The target was the surface-adhesin protein E-like domain-containing protein from Achromobacter.

Target sequence: MKFQLLVVAALLGSSAHAAGWQYITPDHKAAGQFDVDRTSRYGRFATAWAKFEYATAQTLPRTGKAYDLVLTRFLFDCESGRGGVMQNRMYLRGQEQEVLAIPFDVVRSSMLNGLPAASPIQLLMNTACRRPSQAGEPQIE

Starting antibody Fv, numbered sequentially along its heavy (H:) and light (L:) chains: VH: QITLKESGPTLVKPTQTLTLTCTVSGFDLSRYVINWIRQPPGKALEWLGVILPDGSKEYNAAFMSRLTITKDNSKNQVVLTMNNMDPVDTATYYCARASHKIDSNPIDYWGQGTLVTVSS VL: DIQMTQSPSSLSASVGDRVTITCKASQDVKKYLAWYQQKPGKAPKLLIYDASNRFTGVPDRFSGSGYGTDFTFTISSLQPEDIATYFCQQLWNFPFTFGQGTKLEIK

The two are predicted to dock like this:
Amino acid sequence: MKFQLLVVAALLGSSAHAAGWQYITPDHKAAGQFDVDRTSRYGRFATAWAKFEYATAQTLPRTGKAYDLVLTRFLFDCESGRGGVMQNRMYLRGQEQEVLAIPFDVVRSSMLNGLPAASPIQLLMNTACRRPSQAGEPQIE
Amino acid sequence: QITLKESGPTLVKPTQTLTLTCTVSGFDLSRYVINWIRQPPGKALEWLGVILPDGSKEYNAAFMSRLTITKDNSKNQVVLTMNNMDPVDTATYYCARASHKIDSNPIDYWGQGTLVTVSS
Amino acid sequence: DIQMTQSPSSLSASVGDRVTITCKASQDVKKYLAWYQQKPGKAPKLLIYDASNRFTGVPDRFSGSGYGTDFTFTISSLQPEDIATYFCQQLWNFPFTFGQGTKLEIK
Repeated sequence: MKFQLLVVAALLGSSAHAAGWQYITPDHKAAGQFDVDRTSRYGRFATAWAKFEYATAQTLPRTGKAYDLVLTRFLFDCESGRGGVMQNRMYLRGQEQEVLAIPFDVVRSSMLNGLPAASPIQLLMNTACRRPSQAGEPQIE
Repeated sequence: QITLKESGPTLVKPTQTLTLTCTVSGFDLSRYVINWIRQPPGKALEWLGVILPDGSKEYNAAFMSRLTITKDNSKNQVVLTMNNMDPVDTATYYCARASHKIDSNPIDYWGQGTLVTVSS
Repeated sequence: DIQMTQSPSSLSASVGDRVTITCKASQDVKKYLAWYQQKPGKAPKLLIYDASNRFTGVPDRFSGSGYGTDFTFTISSLQPEDIATYFCQQLWNFPFTFGQGTKLEIK
């Protein structure tokens, strides 16, 4: 699946006062939003959620299931400035179609990559990495 | 003993589809990124793409219209398929494992490579 | 795409010489740069990762340095077995591009 495509999105700026969703368009077919308030810090790492909405339903190539919304959870390494995807939850008109989750230890060891400079994802990472740290590891939600 | 070995045809005609199989041993294929890389005779290494632990893929945009990478963890096999071969695709093809213990995930083990010649 | 430019493309040196090869990235790749050695007819081998760390079993005469866009690979005292082509690779983001290589020969 296209986890890395969700990193490349251009959005209109957000204000610090409106700490909420930012739109991204990872594949030019979706409107994307970052949830800056649903960010968490776990020592070196941080997580954040984004929502991607499609005007036209998309089809998963492997299963044939349709979806018009994806909730994506990013994992960030605050030391290296790299990121990756831990979870995707896919919906069609509010009904869950598919849940993809990757164990934290696999993502952190093998699936982190540099973000494009000055990308909206970079801003989300900076926000998540400023959160106070909590104990433990991110759990699949 | 960690090994990767490429196998498949050594001669392919123009327009045909190339299929190469990388058979791995000595590590859990479900935990590692596998690269495909090629080297035309006397030329630089060209990165083709990867298959990630979860089965997701990333391809070099230059090849992505005709390139497919798949794997079967239970068979310890990674498969490269490249459609519409041309004489300029003549190269040695490597599969290679990325380290997951080093932050940058450099390639720590390479297959021996297989030369694929594309000619009439 | 991040372009990797190696210099020189070839060089000749004598046993015992200090050899320096450079690699320039078209974008900031931080420390995410590796160096590989490829002997004729063989697959490459990893020498240096994270710009400056020697991989397990790599002799002390091989070293690397740099950060961002400018990287240097050095052989402090060239040995006969070091005849090879040397490649850099950036590992910051896809595609994980290689430099064009530097062919090293002994005089």

All structures and binding effects here, however believable, were computed rather than measured.

Round 1 tried H:Asp54Tyr + L:Tyr32Gln, which was far inferior to the starting design by the score. H:Asp54, in CDR-H2, had rested against target Ile102 and Met111, while L:Tyr32, in CDR-L1, had lain against target Arg82. The variant could not be placed reliably, so its contacts were unknown. Tyrosine may have been too bulky at the first site, or glutamine a poor replacement for an aromatic face beside arginine. The starting design remained the parent sequence.

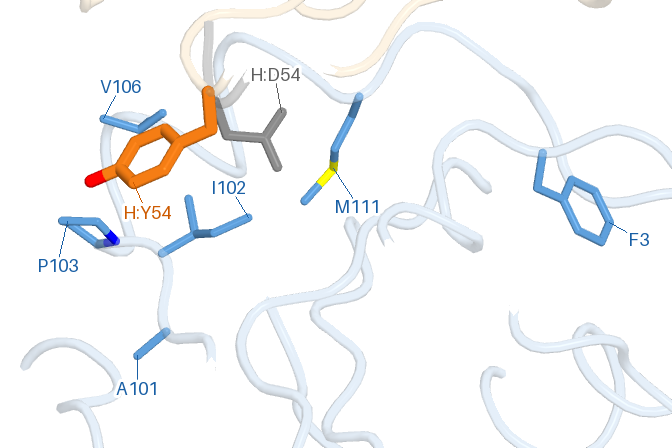
H:Asp54Tyr near target Ile102, Val106 and Met111, with the old side chain in gray, the new one in orange and target residues in blue. In every panel, a dashed line is a polar contact in that particular model; only those that persist from model to model count as bonds in the text.

In round 2, H:Lys57Tyr + H:Asp103Arg scored as much inferior to the parent sequence. H:Lys57 in CDR-H2 had no stable contact, but H:Asp103 in CDR-H3 had formed a salt bridge with target Arg44 and a hydrogen bond from its backbone to target Arg82. No dependable complex emerged. The charge reversal was the likelier cause, since it would put a positive side chain beside two arginines, although it was not tested alone.

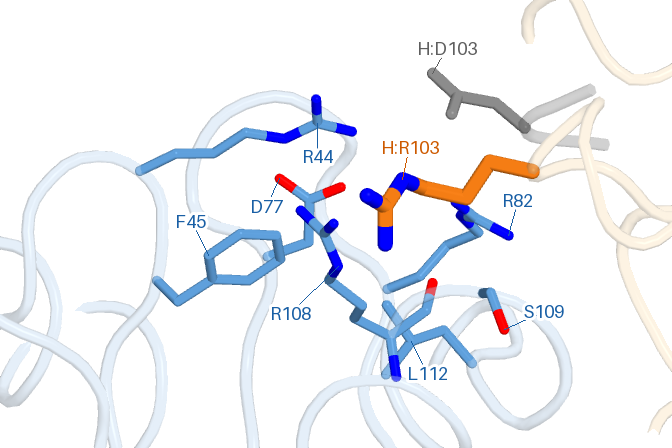
H:Asp103Arg overlaid on the parent pose, with target Arg44, Asp77 and Arg82.

Round 3 paired H:Ser56Tyr + H:His100Tyr and was inferior by a wide margin. H:Ser56 in CDR-H2 had only grazed target Met111, and H:His100 in CDR-H3 had sat against Ser109 in the same helical stretch of the target. Two larger rings may have crowded this surface, but the variant's placement was too uncertain to tell.

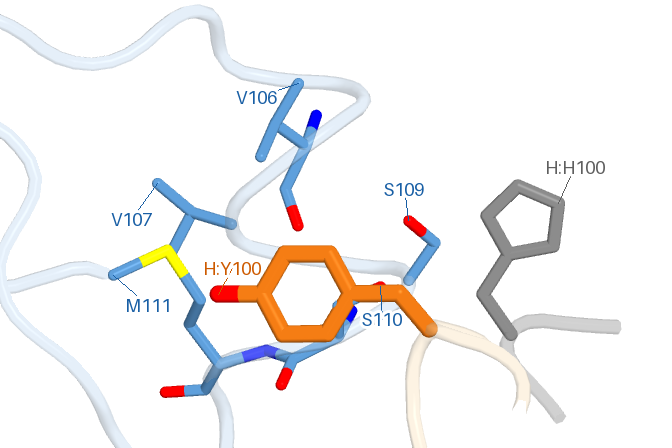
H:His100Tyr overlaid on the parent pose, with target Ser109, Ser110 and Met111.

With L:Asn53Lys + L:Trp92Tyr, round 4 was greatly inferior by the score. L:Asn53 in CDR-L2 had no regular partner. L:Trp92 in CDR-L3 had covered target Arg82 and Gly114, sharing a main-chain hydrogen bond with the latter. Tyrosine could in principle keep that bond, but its smaller ring might support the loop less well than an indole. No trustworthy structure was available to check this.

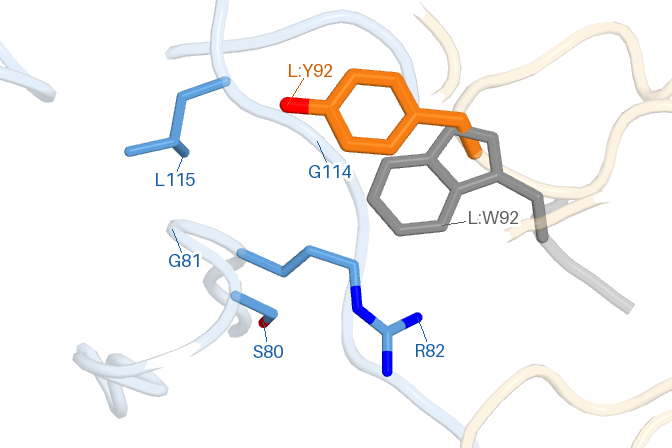
L:Trp92Tyr beside target Arg82, Gly114 and Leu115.

Round 5, H:Asp54Asn + H:His100Phe, was inferior to the parent sequence by the score. The antibody adopted a different pose. H:Asn54 had no lasting contact where aspartate had met target Ile102 and Met111, and H:Phe100 lay against target Tyr23, Pro120 and Leu123 instead of Ser109. That hydrophobic patch was a reasonable home for a phenyl ring, yet it apparently did not make up for leaving the original arrangement.

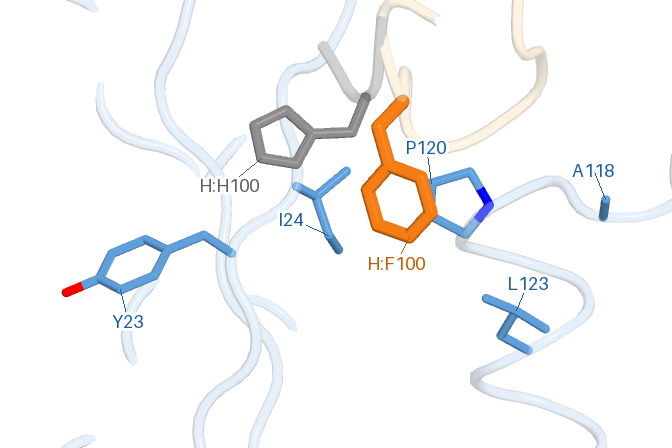
H:His100Phe with target Tyr23, Pro120 and Leu123, the parent binder superimposed on the new pose.

Round 6 used H:Asp54Gly + H:His100Phe and came out far inferior to the parent sequence. The pose again differed, with H:Gly54 lacking a stable partner and H:Phe100 now against target Ile24 and Thr25. Only position H:54 distinguished this variant from the previous one, so glycine was less favorable than asparagine in this background, perhaps because it loosened CDR-H2.

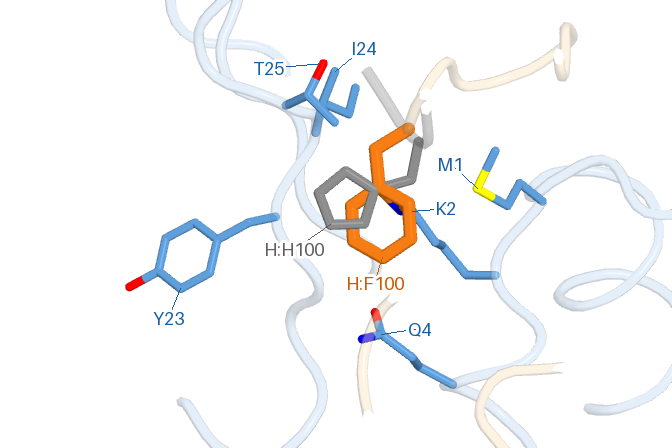
H:His100Phe with target Tyr23, Ile24 and Thr25, the parent binder superimposed on the new pose.

H:Asp54Thr + L:Phe94Trp, in round 7, proved much inferior by the score. The parent's H:Asp54 had met target Ile102 and Met111, and L:Phe94 in CDR-L3 had leaned on target loop residue Asn113. The variant found no convincing position. Either the branched, neutral threonine or the larger indole could have disturbed the fit.

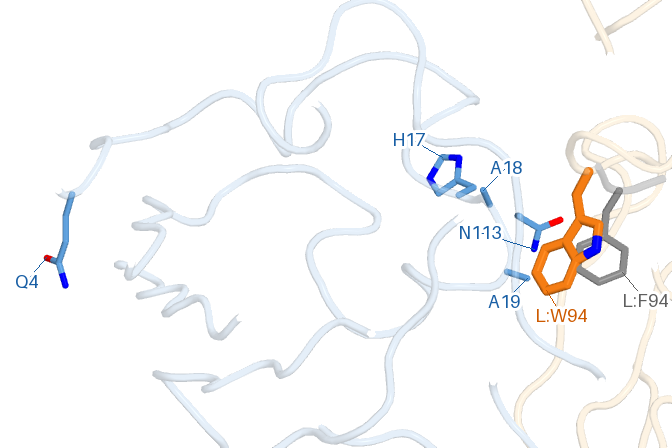
L:Phe94Trp with target His17, Ala18, Ala19 and Asn113.

Round 8 introduced H:Val33Tyr + H:Gly55Asp, and the score judged it far inferior. H:Val33 in CDR-H1 had fitted against target Ser110, whereas H:Gly55 in CDR-H2 had no consistent contact. New contacts could not be assigned. A compact valine against a helix may leave little room for tyrosine, although this pair could not separate that effect from the loss of a flexible glycine.

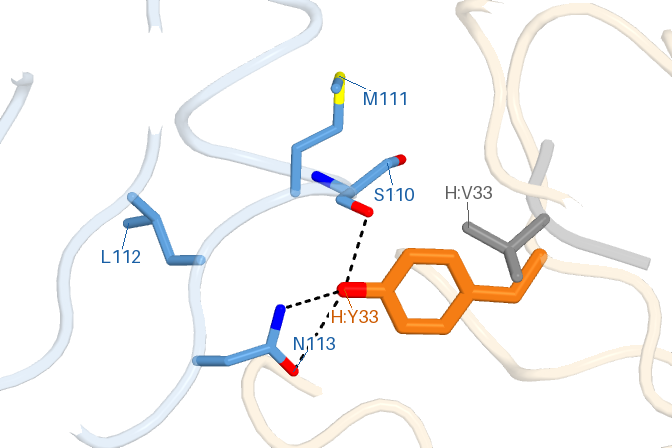
H:Val33Tyr beside target Ser110, Met111, Leu112 and Asn113.

In round 9, H:Arg31Leu + H:Asn105Tyr was greatly inferior to the parent sequence. H:Arg31 in CDR-H1 had formed a salt bridge with target Asp105. H:Asn105 in CDR-H3 had hydrogen-bonded to the backbone of target Ser109 and touched Ser110. The variant's binding mode was unresolved, but leucine cannot form the ion pair, and tyrosine would probably struggle to reproduce the short amide's geometry.

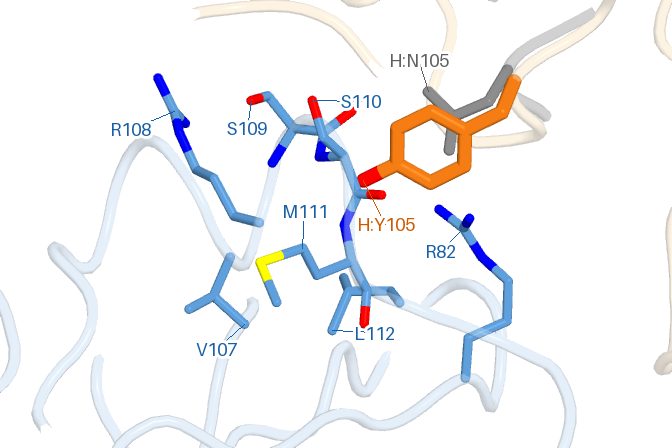
H:Asn105Tyr overlaid on the parent pose, with target Arg82, Ser109 and Ser110.

Round 10 combined H:Gly55Leu + L:Tyr32Gly, giving a far inferior score. H:Gly55 had no steady interaction to lose, while glycine at L:32 removed the whole ring that had lain against target Arg82. No reliable pose was found. Losing that ring was a plausible cause shared with round 1, though leucine might also have strained CDR-H2.

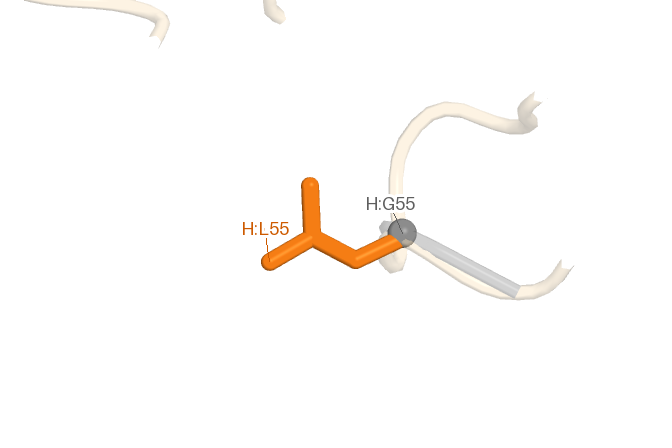
H:Gly55Leu overlaid on the parent pose, with no target residue near enough to be drawn.

Round 11 tried H:Gly55Asp + H:Ile102Arg, which was superior to the parent sequence by the score. Neither original residue had engaged the target consistently. In a shifted pose, H:Asp55 formed a salt bridge with target Arg62, while H:Arg102 in CDR-H3 lay against target Phe104 and hydrogen-bonded to the backbone of Val107. Arginine's long stem and polar tip suited that combination, despite the nearby positive charge of target Arg108.

Elsewhere, H:Arg31 gained a hydrogen bond to the backbone of target Asp105 and contact with Val106, while also approaching Arg108. H:His100 lost its contact with target Ser109, and the hydrogen bonds from H:Asp103 to target Arg82 and from H:Asn105 to target Ser109 disappeared. Neither substitution could take sole credit, but the presence of H:Asp55 here suggested that H:Val33Tyr had been the main problem in round 8. Both substitutions entered the parent sequence.

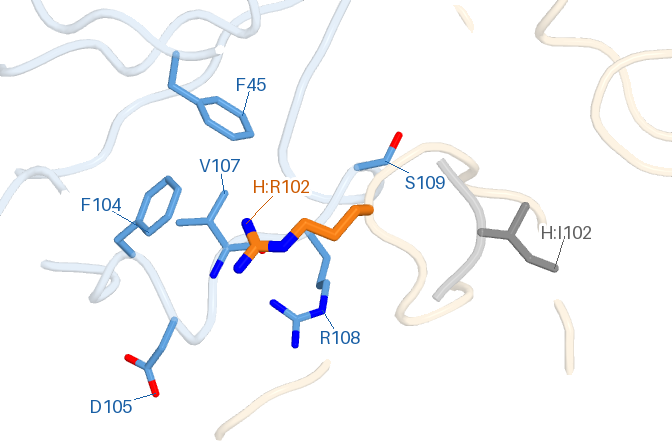
H:Ile102Arg with target Phe104, Val107 and Arg108, the earlier binder superimposed on the new pose.

Against this new parent sequence, round 12's H:Asp103Ala + L:Leu91Thr was much inferior by the score. H:Asp103 had kept its salt bridge with target Arg44, though it sat near the like-charged target Asp77. L:Leu91 in CDR-L3 had hydrogen-bonded through its backbone to target Arg82. The variant could not be positioned with confidence. Losing the salt bridge may have outweighed any relief of repulsion, consistent with round 2, or threonine may have altered the light-chain loop.

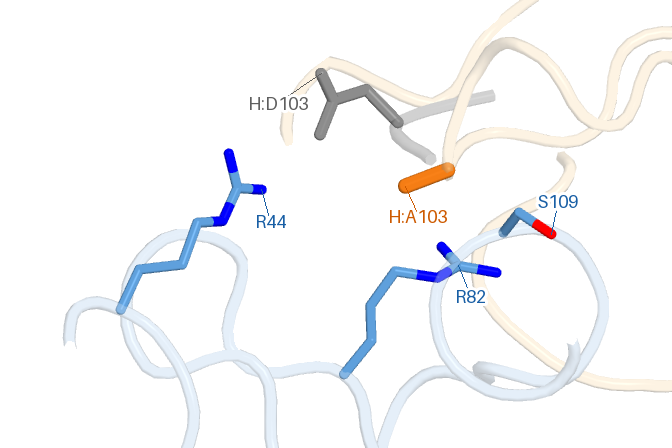
H:Asp103Ala with target Arg44, Arg82 and Ser109.

Round 13 brought H:Lys57Glu + H:Ala98Asn, and the score rated it superior to the parent sequence. H:Glu57 brushed target Tyr23, where lysine had had no stable partner. At the base of CDR-H3, H:Asn98 settled against target Ser110, which alanine had scarcely reached. Meanwhile, the salt bridge from H:Asp55 to target Arg62 was lost, as was a hydrogen bond from H:His100 to target Arg108. Better filling beside Ser110 may have helped, but the contacts did not fully explain the gain. Both substitutions were carried forward.

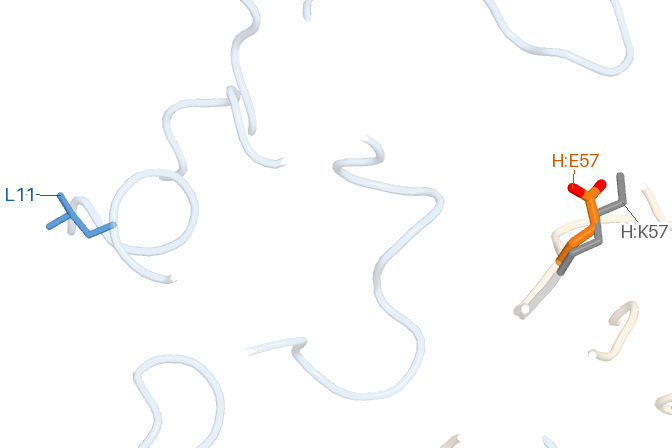
H:Lys57Glu shown with target Leu11.

Round 14, H:Arg31Met + L:Trp92Ser, was far inferior to the updated parent sequence. H:Arg31 had held target Asp105 through both a salt bridge and a hydrogen bond to its backbone, and had touched Val106. L:Trp92 had still covered target Arg82 and Gly114. The variant gave no credible complex. Methionine lacks the charge and serine the broad ring, so either loss could have mattered, and neither substitution was kept.

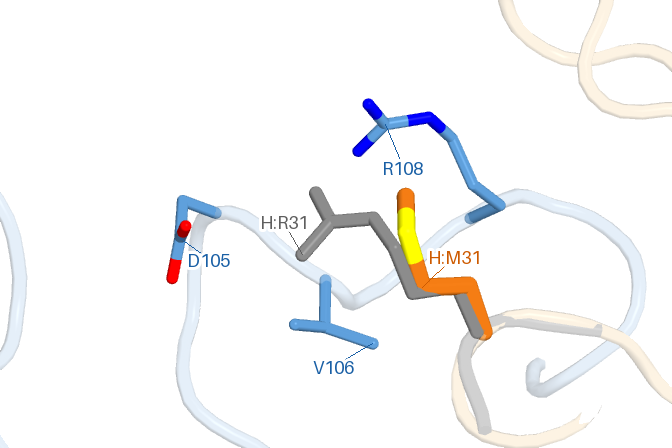
H:Arg31Met overlaid on the parent pose, with target Asp105, Val106 and Arg108.

The best design overall came from round 13 and carried H:Gly55Asp + H:Lys57Glu + H:Ala98Asn + H:Ile102Arg. It was far superior to the start by the score, and its interface was predicted with confidence.

Final sequence: VH: QITLKESGPTLVKPTQTLTLTCTVSGFDLSRYVINWIRQPPGKALEWLGVILPDDSEEYNAAFMSRLTITKDNSKNQVVLTMNNMDPVDTATYYCARNSHKRDSNPIDYWGQGTLVTVSS VL: DIQMTQSPSSLSASVGDRVTITCKASQDVKKYLAWYQQKPGKAPKLLIYDASNRFTGVPDRFSGSGYGTDFTFTISSLQPEDIATYFCQQLWNFPFTFGQGTKLEIK

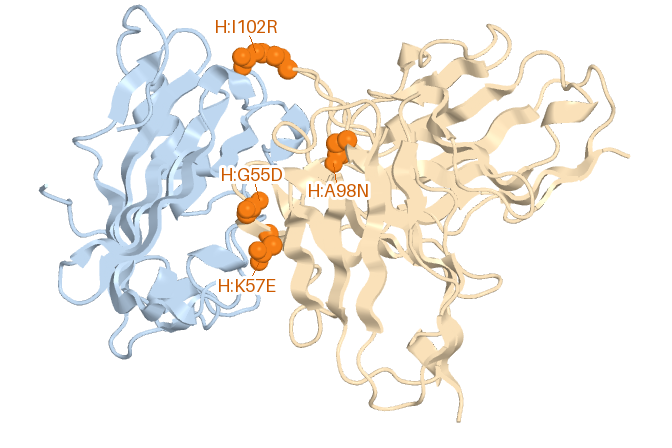
The whole final complex, with the target in pale blue, the binder in pale orange and side chains that differ from the start as orange spheres.

For this target, the predictions favored two charge anchors: a positive H:Arg31 facing target Asp105 and a negative H:Asp103 facing target Arg44. Around target Ser109, Ser110 and Met111, they favored modest side chains, with aliphatic H:Val33, H:Leu52 and H:Pro53 alongside polar H:Asn98 and H:Asn105. H:Asp54 lay against target Leu100 and Ile102, H:Ser56 and H:Glu58 against target Tyr23, H:His100 against target Arg108, and the long H:Arg102 against target Phe104 and Arg108. The light chain supplied aromatic surfaces, L:Tyr32 and L:Trp92 on target Arg82 and L:Phe94 on target Asn113, plus hydrogen bonds to the backbone of target Gly114.

The predictions disfavored variants that removed either charge anchor, changed those light-chain aromatics, replaced H:Asp54, or put larger rings at H:33, H:100 or H:105. Because substitutions came in pairs, each of these warnings remained an inference. The predicted gains came from keeping the established contact residues and placing charged or polar side chains at positions that had previously made little or no contact.